User: The target is a DUF2218 domain-containing protein from Halomonas, possibly just one domain of it.

Target sequence: MPISRAELPADDAAALIDQLCQRWSGAKELDRAGDPVRVEFDNGTCYLQAKPDKLMVVVEALDDESHDALERDVDHALDALKGVELDIIWEA

Starting minibinder: SEEARYEYLRELTRRHPAIYFRAFEEFLEVRRRYGEGYVEAFRRVIERARREGNLPYYEIAAFLLEDDIRRAGRGVLIRTKETRRREAAQ

The predicted pose of the binder on its target:
Amino acid sequence: MPISRAELPADDAAALIDQLCQRWSGAKELDRAGDPVRVEFDNGTCYLQAKPDKLMVVVEALDDESHDALERDVDHALDALKGVELDIIWEA
Amino acid sequence: SEEARYEYLRELTRRHPAIYFRAFEEFLEVRRRYGEGYVEAFRRVIERARREGNLPYYEIAAFLLEDDIRRAGRGVLIRTKETRRREAAQ
């Protein structure tokens, strides 16, 4: 089950999590009350945690193809929320 | 079976997301701190969890190391948009 993490500098990571949850309201399951927040898709899971000056994201998936697709979806979602192409680095 | 093990681990991470996050953070920190010696260093973390009876942490940490060893033989540990563009172009 491939797993990776990214960190994104953010002044208000909790607001980014709220926006991501709105974007992904159609997900299979969404646990917004937890810390980290958990978003379950058909092919994997995304965990989100707000820190004072950054957003932490962990993604896990059933296989390498699904994992790559989920990282890509997160990249695109964050780029869209920020309005710029971000330099996101995933560490596995 | 492998399928049953997989479902058990997914249920474990769903039930203990804070433990999962903490274990992965510790794993990445150990890997950064100990360099080539990180596997042995993290095995000591796993043994500590076992001795302390912290079964969710123990099982998650053991899985993280097992997955890391498998992936280290097959691919890149650091991924960026540029890495994906190069792979798609080949």

Where does the binder sit?

Advisor: Its second helix lies across the target's sheet, over I3, Y47, M56 and V58. Its first helix reaches target M1 and E40, while its tail follows the target's last strand to an acidic helix carrying D68, E71 and D75. All structures and binding effects here are computed, not measured.

User: Call the best design so far the parent. How should F21→L rank against it?

Advisor: Far above it in predicted binding. Both side chains reach from the second helix to target P36, Y47, Q49, M56 and V58. Since the partners are unchanged, the smaller leucine may simply fit this mostly nonpolar patch better. This variant becomes the parent.

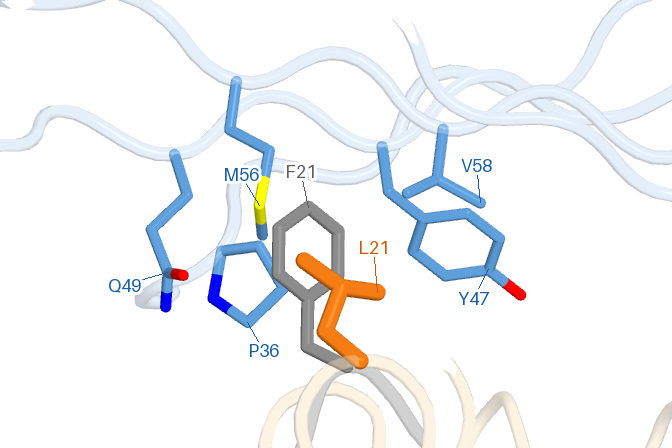
F21→L beside target P36, Y47, Q49, M56 and V58, with the old side chain gray, the new one orange and target residues blue. In every panel, a dashed line is a polar contact in that particular model; the description keeps to bonds found in a majority of the models.

User: Is binding lost with A18→R?

Advisor: No, it's predicted to be preserved. This second-helix alanine only grazes target D35 and P36. Arginine forms a salt bridge with D35, perhaps too exposed to water to add much. The parent stays.

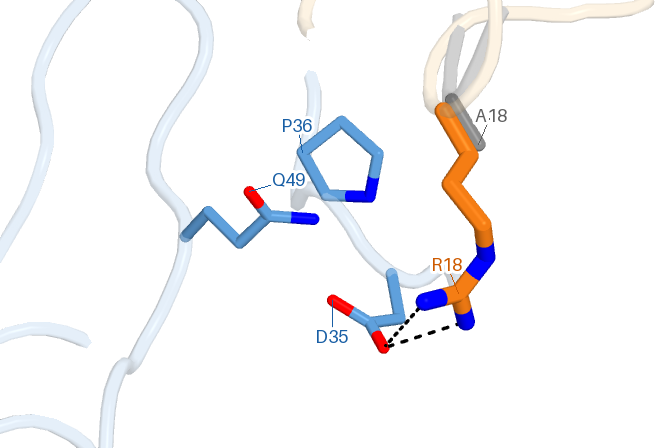
A18→R near target D35, P36 and Q49.

User: If we introduce R14→W, F24→I and R85→H, should we expect improvement?

Advisor: No, expect a decline. In the second helix, F24 touches target I3, S4, R5, V58 and A92, whereas isoleucine reaches only V58. Histidine in the last helix loses the salt bridge to target E85, while tryptophan in the first stays against target R38 without the like charge. The lost contacts may explain the decline, but no single mutation can be blamed. None is kept.

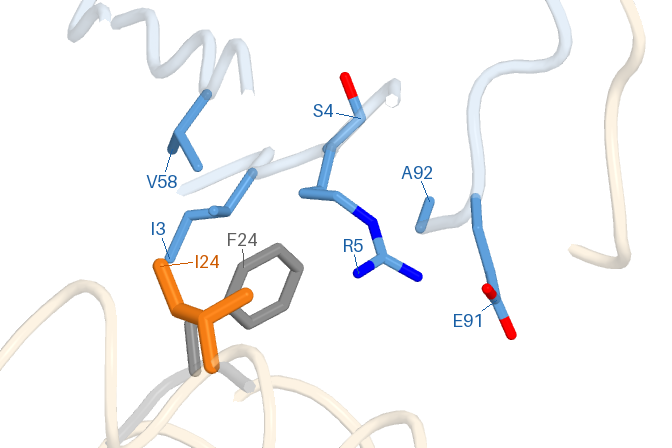
F24→I near target I3, S4, R5, V58 and A92.

User: Do R10→M, A18→L and I78→M together improve or worsen binding?

Advisor: Neither; the prediction looks neutral. Binder position 10 trades a salt bridge with target E40 for contact with M1. Leucine settles against target P36, and methionine 78, in the tail loop, touches target I89 as well as E91. Gains and losses may cancel, and the parent stays.

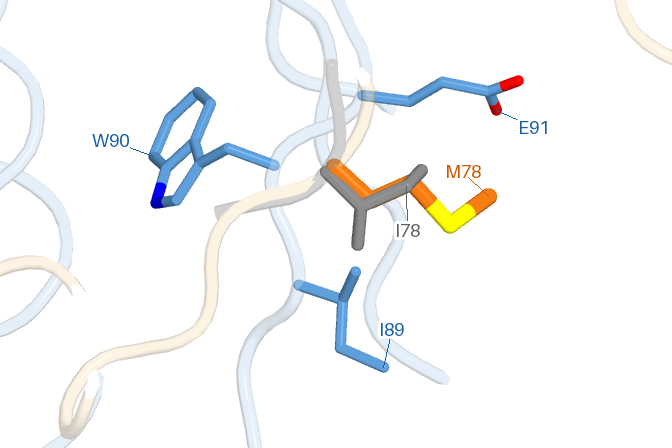
I78→M beside target I89, W90 and E91.

User: Would F24→L bind more weakly than the parent, or more strongly?

Advisor: Probably neither; they are modelled as roughly equal. Leucine keeps target I3 and V58 but gives up S4, R5 and A92, suggesting that the full ring is dispensable. The parent retains F24.

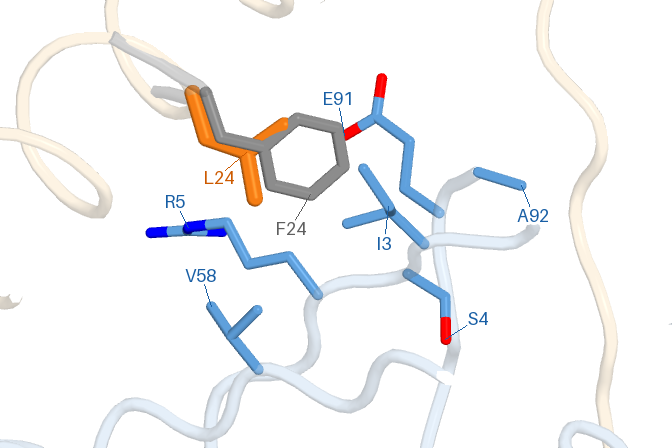
F24→L near target I3, S4, R5, V58 and A92.

User: Where does a variant with P17→I, L21→R and R79→E rank?

Advisor: Far below the parent in predicted binding. Its placement is too uncertain to assign new contacts. In the parent, P17 and L21 cover target P36 and Y47, and R79 pairs with target D68 and E71. Burying a charge, bringing acids together or replacing the proline could each hurt, but this trial cannot separate them. All are dropped.

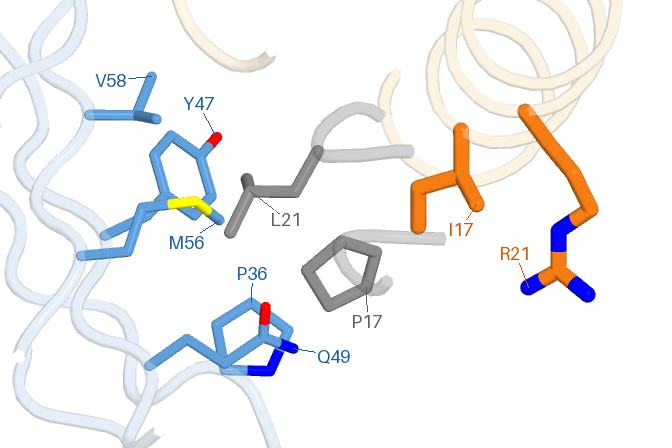
L21→R and P17→I, laid onto the parent's pose, near target P36, Y47, Q49, M56 and V58.

User: Is binding lost with L9→F?

Advisor: No, a gain is predicted. Leucine in the first helix scarcely reaches target M1, while phenylalanine rests against it. The larger ring plausibly closes a gap beside that nonpolar residue. This becomes the parent.

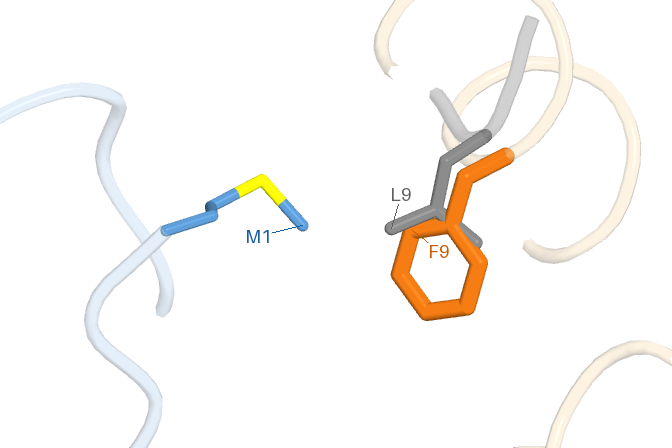
L9→F beside target M1.

User: Should we expect R79→K to improve the binder?

Advisor: No, expect no meaningful change. Lysine preserves this loop position's salt bridges to target D68 and E71 and its backbone hydrogen bond with W90. Either positive side chain seems to serve, and R79 stays.

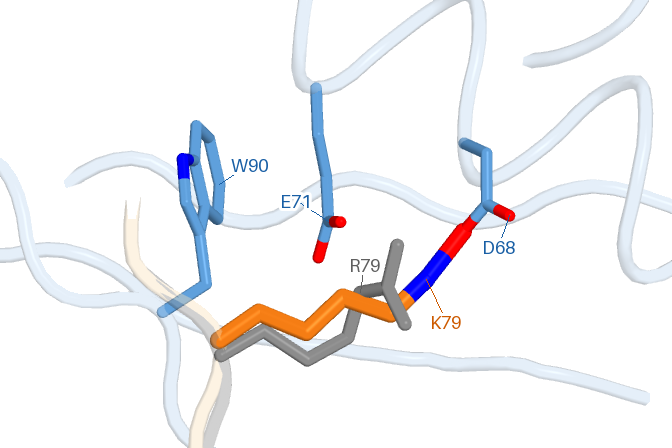
R79→K beside target D68, E71 and W90.

User: Can you tell me whether Y20→F improves or worsens binding?

Advisor: Neither, by the prediction. The second-helix ring still lies against target I3, Y47 and V58, but loses its hydrogen bond to E60. That bond apparently adds little, perhaps because water can replace it. The parent is unchanged.

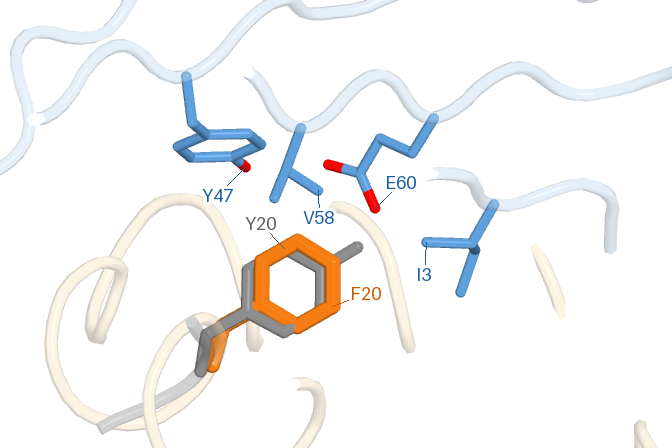
Y20→F beside target I3, Y47, V58 and E60.

User: Would L21→N make binding weaker or stronger?

Advisor: Weaker, most likely, according to the model. Asparagine keeps target Y47 and V58 but loses P36 and Q49. A polar amide probably covers this greasy patch poorly, so leucine stays.

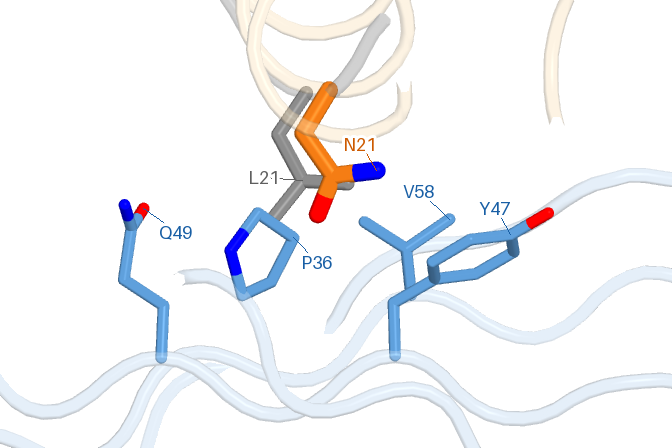
L21→N near target P36, Y47, Q49 and V58.

User: How should R84→I rank against the parent?

Advisor: Level with it in predicted binding. Arginine in the last helix forms salt bridges with target E71 and D75, whereas isoleucine simply touches E71 and R72. Removing a positive charge near target R72 may offset the lost bridges. The mutation is not kept.

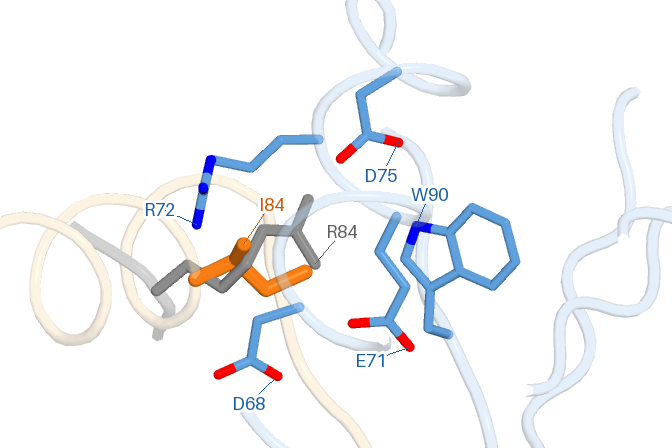
R84→I near target E71, R72 and D75.

User: Is binding lost with L21→Y?

Advisor: Yes, predicted binding declines sharply. Tyrosine keeps leucine's partners, adds target M56, and hydrogen-bonds to the backbone of target Y47 and M56, so these contacts don't explain the drop. Since phenylalanine also fares poorly here, an aromatic ring may be too bulky. Leucine stays.

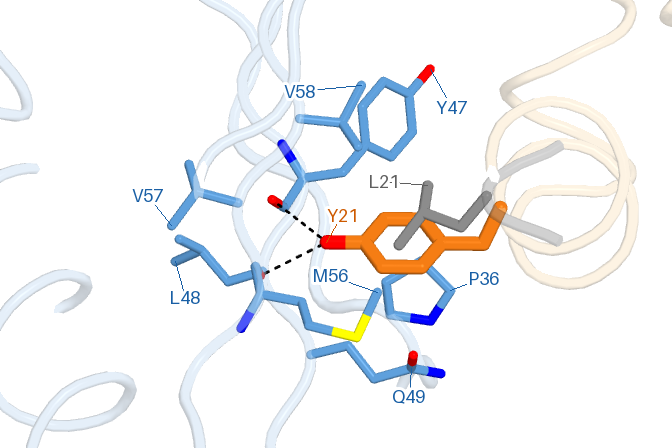
L21→Y among target P36, Y47, Q49, M56 and V58.

User: If we introduce T80→Y, should the binder improve?

Advisor: No, expect about the same binding. The loop threonine only brushes target I88 and I89, while tyrosine meets H67 and A92. Meanwhile binder L77 loses its backbone bond to target A92, and binder R79 loses its salt bridges, possibly cancelling any benefit. The parent stays.

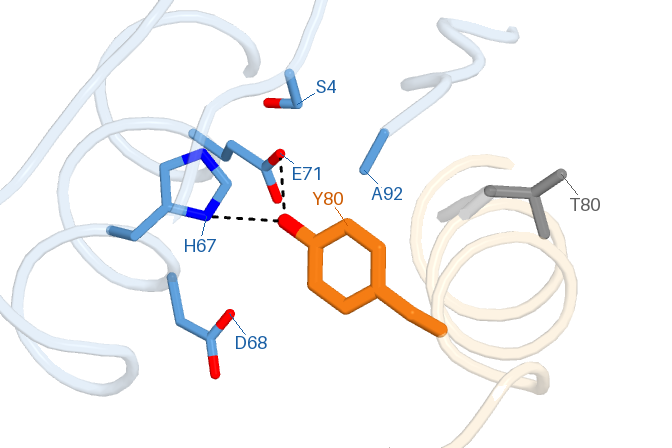
T80→Y, with the parent laid onto the new pose, near target H67, D68, E71 and A92.

User: Does R31→M improve or worsen binding?

Advisor: Neither; it is modelled as neutral. This second-helix arginine hydrogen-bonds to the backbone of target A92, which methionine hardly reaches. A bond at the very end of the target's chain may be worth little. R31 stays.

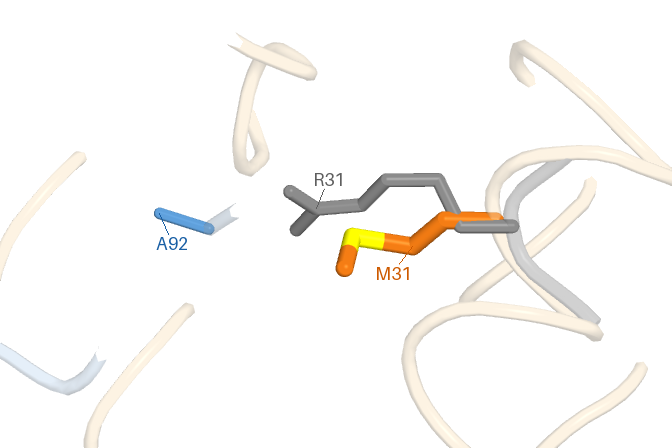
R31→M beside target A92.

User: Would E3→R, Y20→F and F63→I together make binding weaker or stronger?

Advisor: Stronger, the prediction says. In the first helix, E3 has no lasting target contact, but arginine hydrogen-bonds to target N43 and leans on L62. Nearby, binder Y6 gains contacts with target N43, G44 and A61. F20 again gives up target E60, and position 63, in the fourth helix, only skims target M1 either way. Y20→F is neutral alone, so the first-helix contacts are a plausible cause, though no trial isolates them. All three mutations enter the parent.

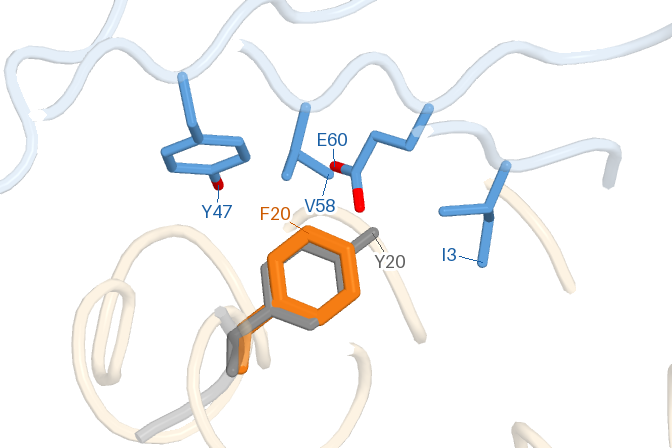
Y20→F near target I3, Y47, V58 and E60.

User: How does L21→M rank against the parent?

Advisor: Level with it, as modelled. Methionine holds target P36, Q49 and V58 while losing Y47 and M56. A flexible nonpolar chain of similar size seems sufficient. Leucine stays.

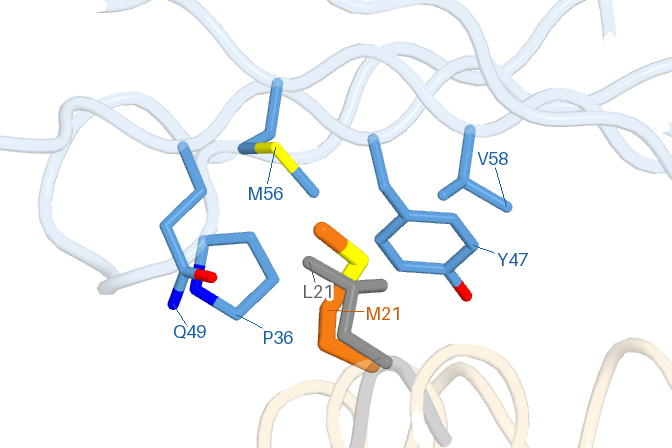
L21→M near target P36, Y47, Q49, M56 and V58.

User: Which design ranks best overall?

Advisor: The one carrying E3→R, L9→F, Y20→F, F21→L and F63→I. It has a confidently modelled interface and is predicted to bind far better than the start.

Final sequence: SERARYEYFRELTRRHPAIFLRAFEEFLEVRRRYGEGYVEAFRRVIERARREGNLPYYEIAAILLEDDIRRAGRGVLIRTKETRRREAAQ

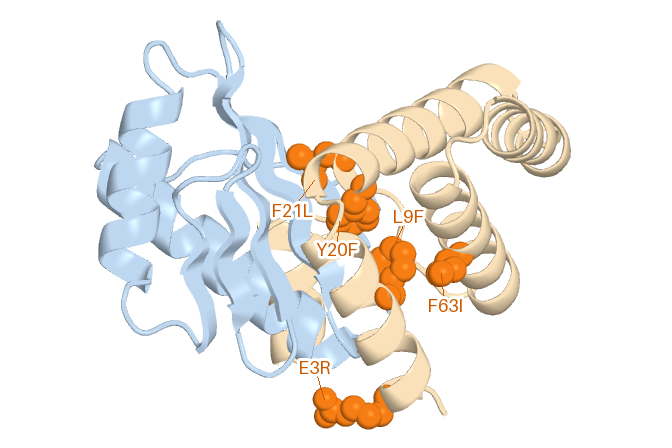
The whole complex, with the target pale blue, the binder pale orange and side chains that differ from the start as orange spheres.

User: What does this target want from a binder?

Advisor: The predictions favor a nonpolar face against the target's sheet. Binder position 21 is the clearest case: use leucine or methionine, and avoid aromatic rings, asparagine and probably a charge. Beside it, position 20 accepts phenylalanine or tyrosine, and 24 accepts phenylalanine or leucine. In the first helix, they favor phenylalanine at 9 against target M1, and possibly arginine at 3.

In the tail, arginine or lysine at 79 complements the target's acidic helix, while glutamate is suspect, though tried only in combination. Polar contacts from binder positions 18, 20, 31 and 84 come or go with little predicted effect, so side-chain fit appears to matter more than extra hydrogen bonds or salt bridges.